Let's begin with a tyrosine. It sits on a helix of our target, a DUF5615 family PIN-like protein from Alphaproteobacteria, and several side chains of our 63-residue minibinder gather around it.

Here is the target: MRLLLDENLPPRAARSLQALFEEHEIVALRHKFGRPGISDKEWIEALGGEGRWSVLTADRRIGRNAIEREAFLRNNLVGFVLAPSLRKRPLHQQIARLLYIWPDIVGQSELVSRGLFEISERGRMKQI

And here is the starting binder: LERLRRRIRRGIEAVRRARTREQRRRRRERVLEFVVILLIASGFAADNFEFFKGAYKEMRKLM

Predicted starting complex, target first:
Amino acid sequence: MRLLLDENLPPRAARSLQALFEEHEIVALRHKFGRPGISDKEWIEALGGEGRWSVLTADRRIGRNAIEREAFLRNNLVGFVLAPSLRKRPLHQQIARLLYIWPDIVGQSELVSRGLFEISERGRMKQI
Amino acid sequence: LERLRRRIRRGIEAVRRARTREQRRRRRERVLEFVVILLIASGFAADNFEFFKGAYKEMRKLM
């Protein structure tokens, strides 16, 4: 699985996940693109050009904003959106919840070519 | 560090002894949270990664 953590998640989250899963490619947006202020359009299209990217985000607007949703799907991205109740938790709790459902995340990223999924505080995932 | 590793091992054993689904879930979550805290706090020193990876794999077996 190729997983990008968006700008709303700190690079130490990506490093923690990468340390546990050497078989995956897990990177922070800031480290992959190396410049602050890269637009959503720019990195979404860059990932679409590379292919086979999933995105972990705390920004619910991707699921609620039709323009952003369409950009994700058009670029063949699989998006995992943290529910607000999970996003409000300390970072280590957010990561631990992701670890709890990690096989489901990997499975979903392999099952579909594109889609958006919300991850709840209880570790449930639903298509949005 | 060995003291913290023993705490993780004790937490894993407590997961094994859990009697209800909810108790098992809560104990697993606590172990995973503690592992993540140590991952972040360790400054990502490579000599700790194999222990934390093993702890996650053990927790996965108990899920």
């Amino acid at each position: 699985m190729r997983l990008l953590l968006d700008e709303n998640l700190p690079p130490r989250a990506a490093r923690s996940l990468q340390a546990l899963f050497e078989e995956h490619e897990i990177v922070a947006l800031r480290h992959k693109f190396g410049r602050p202020g890269i637009s959503d359009k720019e990195w979404i299209e860059a990932l679409g050009g590379e292919g086979r990217w999933s995105v972990l985000t705390a920004d619910r607007r991707i699921g609620r904003n039709a323009i952003e949703r369409e950009a994700f799907l058009r670029n063949n991205l699989v998006g995992f959106v943290l529910a607000p109740s999970l996003r409000k938790r300390p970072l280590h709790q957010q990561i631990a919840r992701l670890l709890y459902i990690w096989p489901d995340i990997v499975g979903q990223s392999e099952l579909v070519s594109r889609g958006l999924f919300e991850i709840s505080e209880r570790g449930r995932m639903k298509q949005i | 560090l060995e003291r913290l590793r023993r705490r993780i091992r004790r937490g894993i054993e407590a997961v094994r002894r859990a009697r209800t689904r909810e108790q098992r879930r809560r104990r697993r979550e606590r172990v995973l949270e503690f592992v993540v805290i140590l991952l972040i706090a360790s400054g990502f020193a490579a000599d700790n990664f194999e222990f934390f990876k093993g702890a996650y794999k053990e927790m996965r077996k108990l899920m």

That tyrosine is the target's Tyr100. The binder's second helix lies against it and nearby His92 and Ala96, while the third reaches the target's Ala19, Phe21 and Leu99. All the structures and binding effects here are computed rather than measured, so they may be mistaken. We compare each variant with the template, the best design so far.

## Glu22Tyr and Arg60Ile

The binder's Glu22, in helix 2, grazes target Arg122. Its Arg60, in helix 3, hydrogen-bonds to the backbone of target Leu99 and Tyr100 and rests on Pro103. Taken together, Glu22Tyr and Arg60Ile appear to disfavor binding in the prediction. No reliable pose emerges. Isoleucine's side chain cannot make those hydrogen bonds, though either mutation could be responsible.

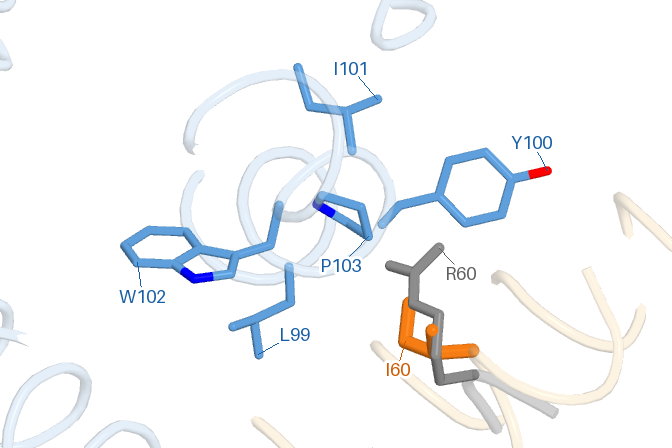
Arg60Ile beside target residues Leu99 through Pro103, with the old side chain gray, the new one orange and the target's residues blue. Here and below, any dashes link polar atoms that lie close in one sampled model; only those that persist from model to model count as bonds in the text.

## Ile37Glu and Ala41Glu

In helix 2, Ile37 leans on target His92, while Ala41 has no lasting partner. Swapping in two glutamates is expected to leave an about equally good binder, so the template stays. Glu37 still meets His92, suggesting that this contact doesn't require a hydrophobic residue.

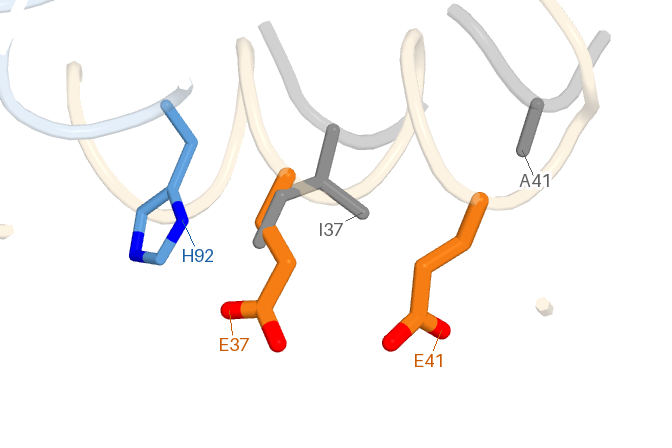
Ile37Glu and Ala41Glu, with target His92.

## Phe44Trp and Phe52Ala

Phe44, in the binder's loop, lies against target Arg12, Arg15 and Ser16, and Phe52, in helix 3, just brushes target Leu20. With Phe44Trp and Phe52Ala, the predicted interaction is reinforced, and this becomes the template.

Trp44 has no steady contact and Ala52 still only brushes Leu20, although binder Glu29 now reaches target Tyr100. These contacts don't readily explain the gain, and we can't credit either mutation alone.

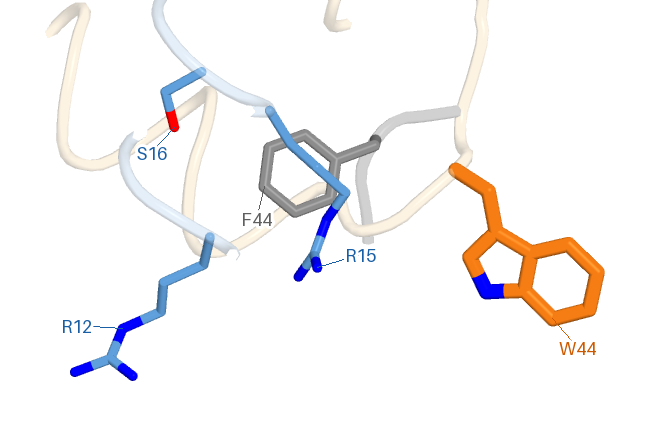
Phe44Trp, with target Arg12, Arg15 and Ser16.

## Ile40Asn and Lys53Val

In this template, Ile40 of helix 2 touches target His92. Lys53 of helix 3 lies along target Ala19 and Leu20 and forms a salt bridge with target Glu22. Ile40Asn with Lys53Val makes predicted binding much weaker, and the binder cannot be placed with confidence. Giving up a hydrophobic contact and a charge pair together is plausibly too costly.

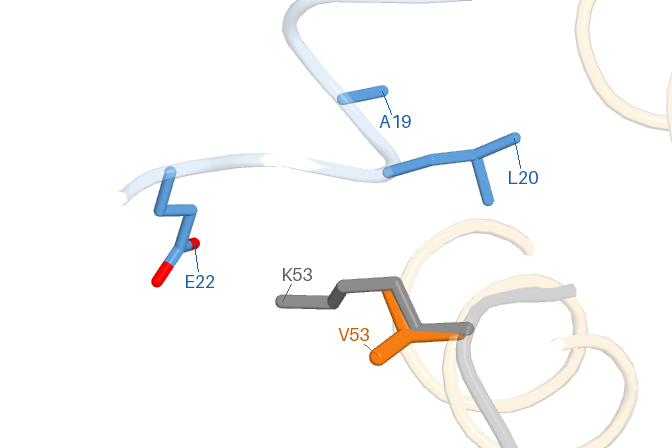
Lys53Val, with target Ala19, Leu20 and Glu22.

## Leu32Phe and Ala52Leu

Leu32, in helix 2, nestles among target Ala96, Leu99 and Tyr100, while Ala52 skims target Leu20. Taken as a pair, Leu32Phe and Ala52Leu are predicted to disfavor binding heavily. We have no trustworthy pose to inspect, but both side chains grow, so crowding is a reasonable guess.

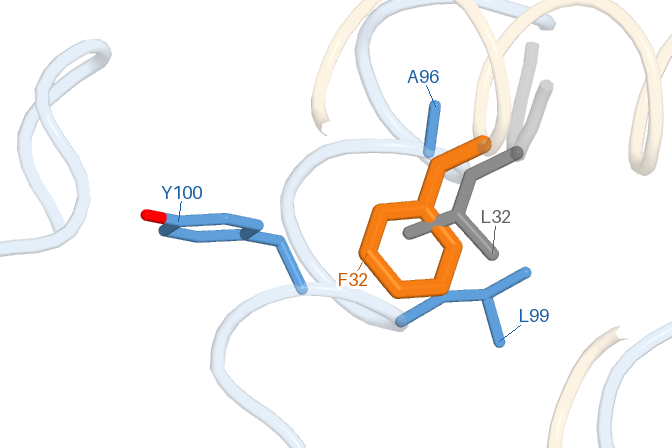
Leu32Phe, with target Ala96, Leu99 and Tyr100.

## Leu32Trp and Val36Asn

One turn beyond Leu32 and its contacts around target Tyr100, the binder's Val36 sits against target His92, Ile95 and Ala96. Swapping in Leu32Trp and Val36Asn is expected to leave a far weaker binder. The pose is uncertain. A bulky ring and a polar amide may both fit poorly on this largely nonpolar patch.

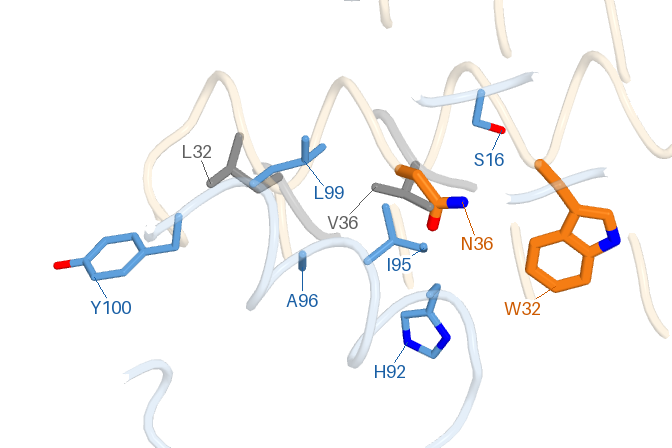
Val36Asn and Leu32Trp, with target residues including His92, Ile95, Ala96, Leu99 and Tyr100.

## Val36Gln

Now only Val36 changes, at its seat on target His92, Ile95 and Ala96. Due to Val36Gln, the modelled interaction is severely undermined, and no convincing arrangement remains. The site probably needs a compact hydrophobic group, since burying an amide without hydrogen-bond partners is costly. That would also fit the asparagine variant.

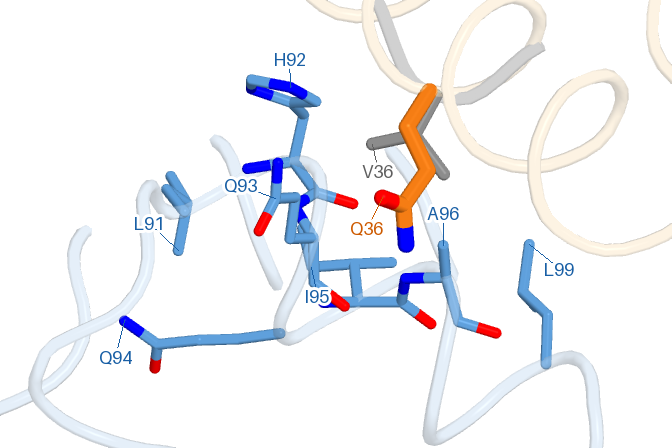
Val36Gln laid onto the template's pose, with target residues including His92, Ile95 and Ala96.

## Leu39Val

Leu39, in helix 2, contacts target Ser16 and Leu20. Leu39Val makes computed binding weaker. Valine keeps both partners, and binder Trp44 picks up target Arg15, so lost contacts aren't the explanation. Perhaps the shorter, beta-branched side chain fills the space less well or suits the helix less.

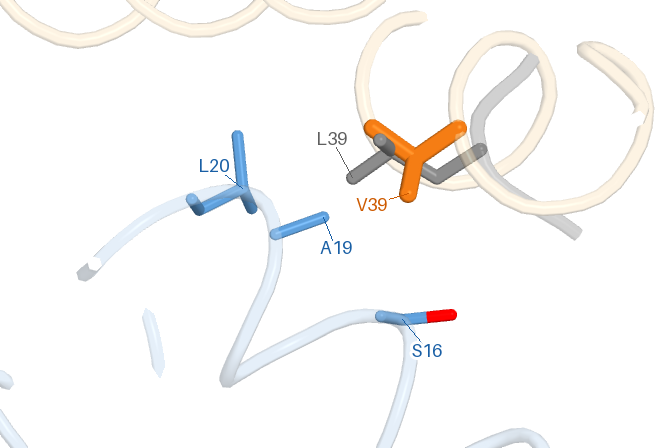
Leu39Val, with target Ser16, Ala19 and Leu20.

## Phe49Trp and Arg60Ile

In helix 3, Phe49 covers target Ala19, while Arg60 hydrogen-bonds to the backbone of target Leu99 and touches Pro103. Taken together, Phe49Trp and Arg60Ile appear to disfavor modelled binding strongly.

Trp49 keeps Ala19 and Ile60 keeps Pro103, but the hydrogen bond disappears, and binder Leu39 and Lys53 each lose a contact. Both variants carrying Ile60 fare badly, which points toward that bond without isolating it.

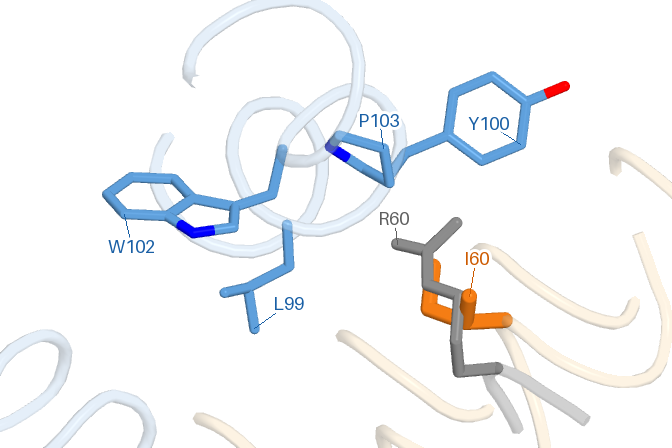
Arg60Ile, with target Leu99, Tyr100, Trp102 and Pro103.

## Val31Ala

Val31 sits in helix 2 without any persistent contact with the target. Swapping in Val31Ala is predicted to leave a weaker binder. Alanine has no target partner either, so the interface offers no explanation. Valine may support the binder's own fold.

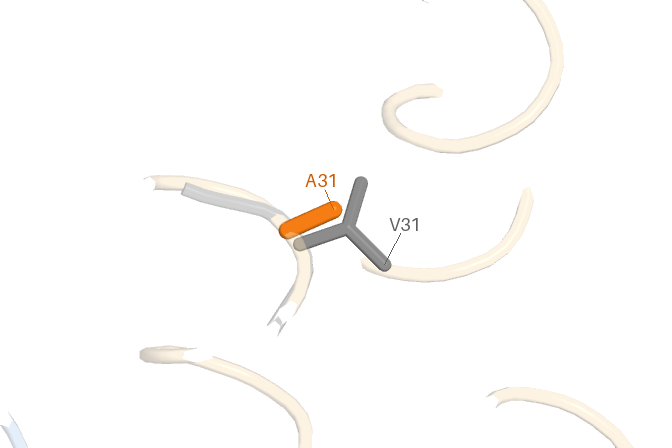
Val31Ala, with no target residue close enough to draw.

## Glu29Leu

Glu29, in helix 2, forms a salt bridge with target Arg97 and touches Tyr100. Due to Glu29Leu, the computed interaction is reinforced, and we carry it forward.

Leu29 lies against both residues, and binder Glu22 gains a salt bridge with target Arg122. An exposed charge pair competes with water, so nonpolar packing against the tyrosine ring and the arginine's stem may be worth more here.

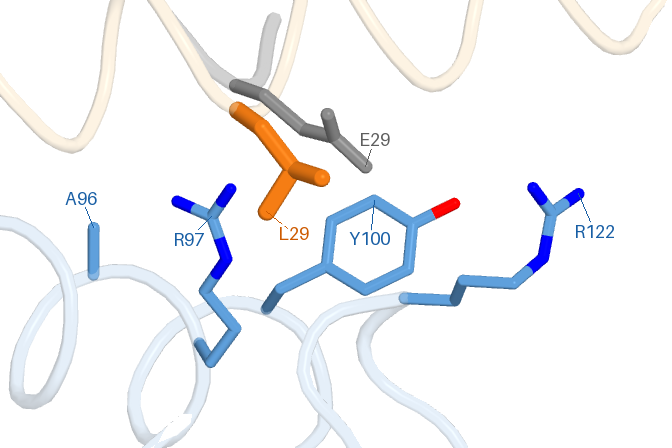
Glu29Leu, with target Ala96, Arg97, Tyr100 and Arg122.

## Phe34Asp and Trp44Phe

Phe34, in helix 2, has no stable target contact, and the loop's Trp44 currently touches target Arg15 and Ser16. Phe34Asp with Trp44Phe makes predicted binding much stronger, and both enter the template.

The restored Phe44 reaches target Arg12 as well, and binder Leu39 adds target Ala19. The smaller ring may fit better, while Asp34 may complement the binder's many arginines. We can't separate their contributions.

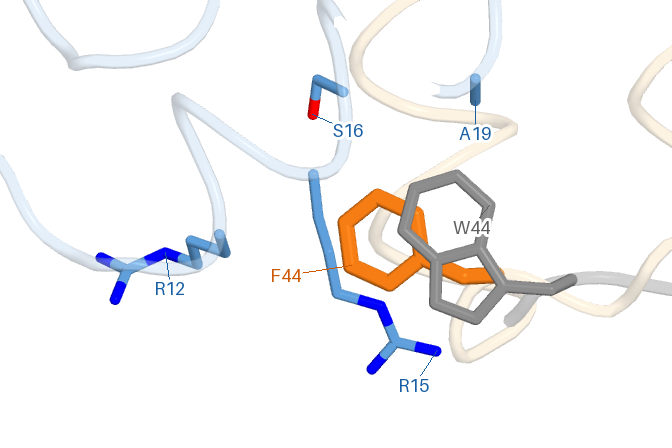
Trp44Phe, with target Arg12, Arg15, Ser16 and Ala19.

## Gly43Ala

Gly43, in the same loop, scarcely reaches target Arg15. Taken on its own, Gly43Ala appears to disfavor binding in the computation. Alanine makes the same glancing contact, but binder Leu39 loses target Ala19. The loop may need a backbone shape that glycine adopts more easily.

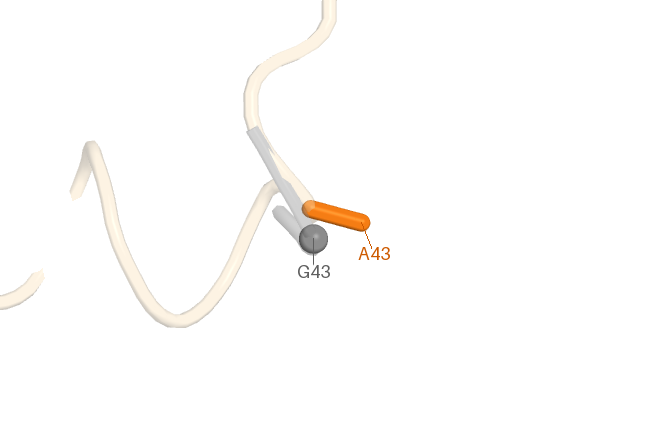
Gly43Ala, with no target residue near enough to show.

## Arg28Ile

Arg28, in helix 2, rests against target Tyr100. Swapping in Arg28Ile is expected to give a stronger binder, which becomes the template. Isoleucine keeps that contact, and binder Tyr56 gains a hydrogen bond to the backbone of target Leu99. As at position 29, the tyrosine seems to suit a nonpolar neighbor.

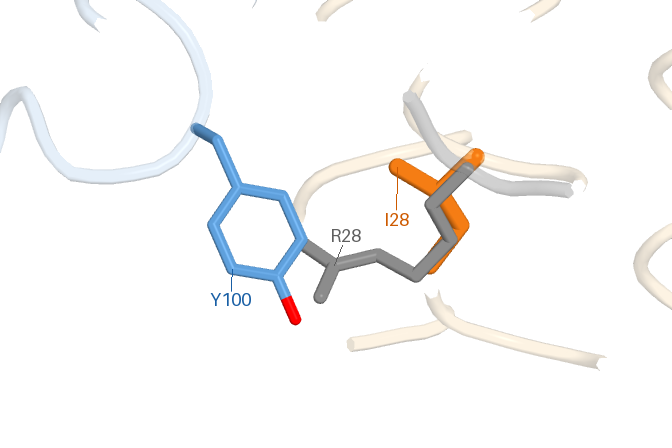
Arg28Ile, with target Tyr100.

## Glu22Asn and Leu32Pro

The binder's Glu22 pairs with target Arg122, and its Leu32 sits among target Ala96, Leu99 and Tyr100. Due to Glu22Asn and Leu32Pro, the predicted interaction is badly undermined, with no dependable pose. Proline probably disrupts helix 2 in the middle of the interface, and losing the charge may add to the damage.

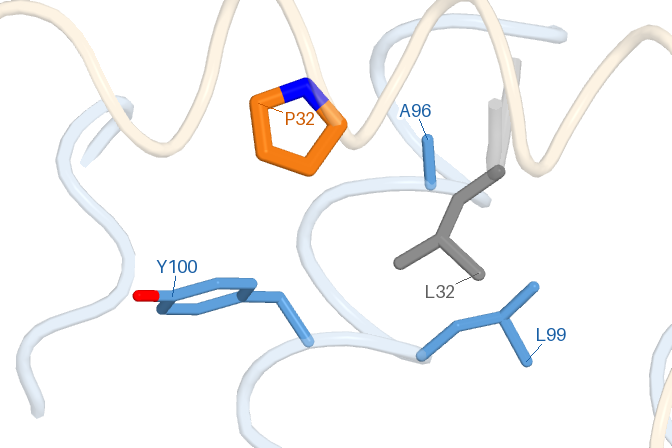
Leu32Pro laid onto the template's pose, with target Ala96, Leu99 and Tyr100.

## Ile37Met

We return to Ile37, against target His92. Ile37Met makes modelled binding little different, and the template stands. Methionine keeps the contact, though binder Tyr56 loses its hydrogen bond to target Leu99. Together with the glutamate variant, this suggests a tolerant position.

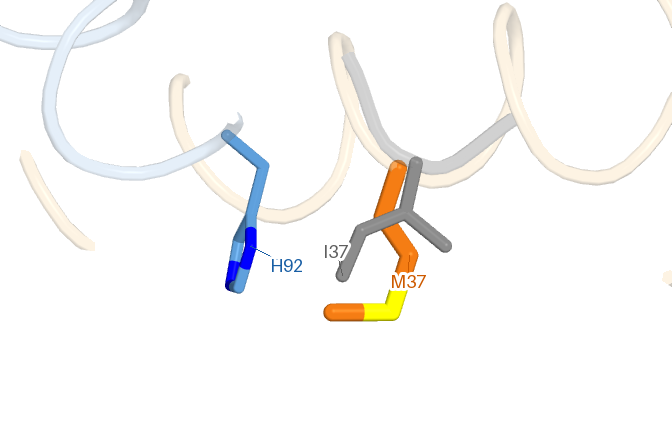
Ile37Met, with target His92.

## Glu33Ser

Glu33, in helix 2, lies across target His92, Gln93 and Ala96 and forms a salt bridge with Arg97. Taken on its own, Glu33Ser is predicted to be roughly binding-neutral, and it isn't kept. Serine loses the bridge and only skims the other three residues, so those contacts apparently bring little net benefit.

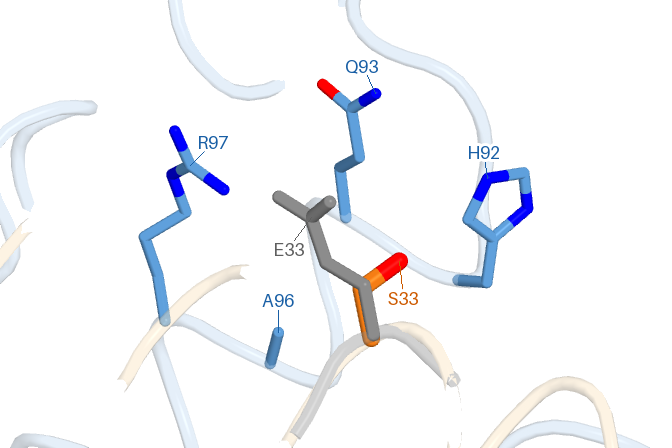
Glu33Ser, with target His92, Gln93, Ala96 and Arg97.

## The design and its target

Our best design is this one: LERLRRRIRRGIEAVRRARTREQRRRRILRVLEDVVILLIASGFAADNFEFAKGAYKEMRKLM

It differs from the start by Arg28Ile, Glu29Leu, Phe34Asp and Phe52Ala. It is predicted to bind far better, with a confidently modelled interface.

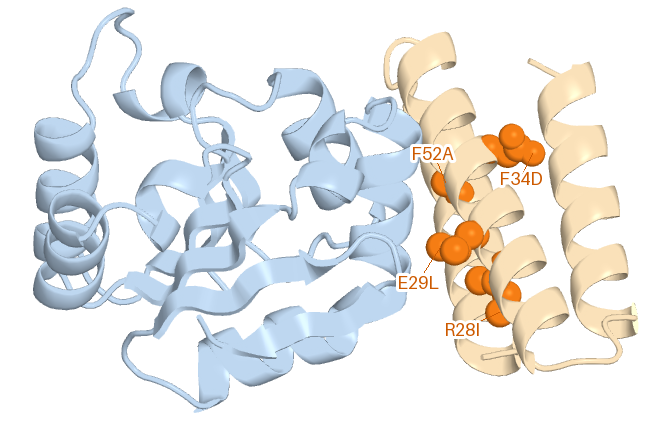
The whole final complex, with the target pale blue, the binder pale orange and the side chains that differ from the start as orange spheres.

So what does this target want? The predictions favor an unbroken helix with an aliphatic face: Ile28 and Leu29 against target Tyr100, Leu32 and a compact Val36 on the patch around target Ala96, and Leu39 against target Leu20. In the binder's loop they favor Gly43 and, on evidence from paired mutations, Phe44. Paired mutations also support Asp34 and Ala52, along with Lys53 for target Glu22 and Arg60 for the target's backbone. Binder positions 33 and 37 look forgiving.

The predictions argue against an amide at binder position 36, against shortening Leu39 or Val31, and, less certainly, against aromatic rings or proline at 32 and asparagine at 40. Overall, they favor snug nonpolar packing at the center, with polar anchors around it.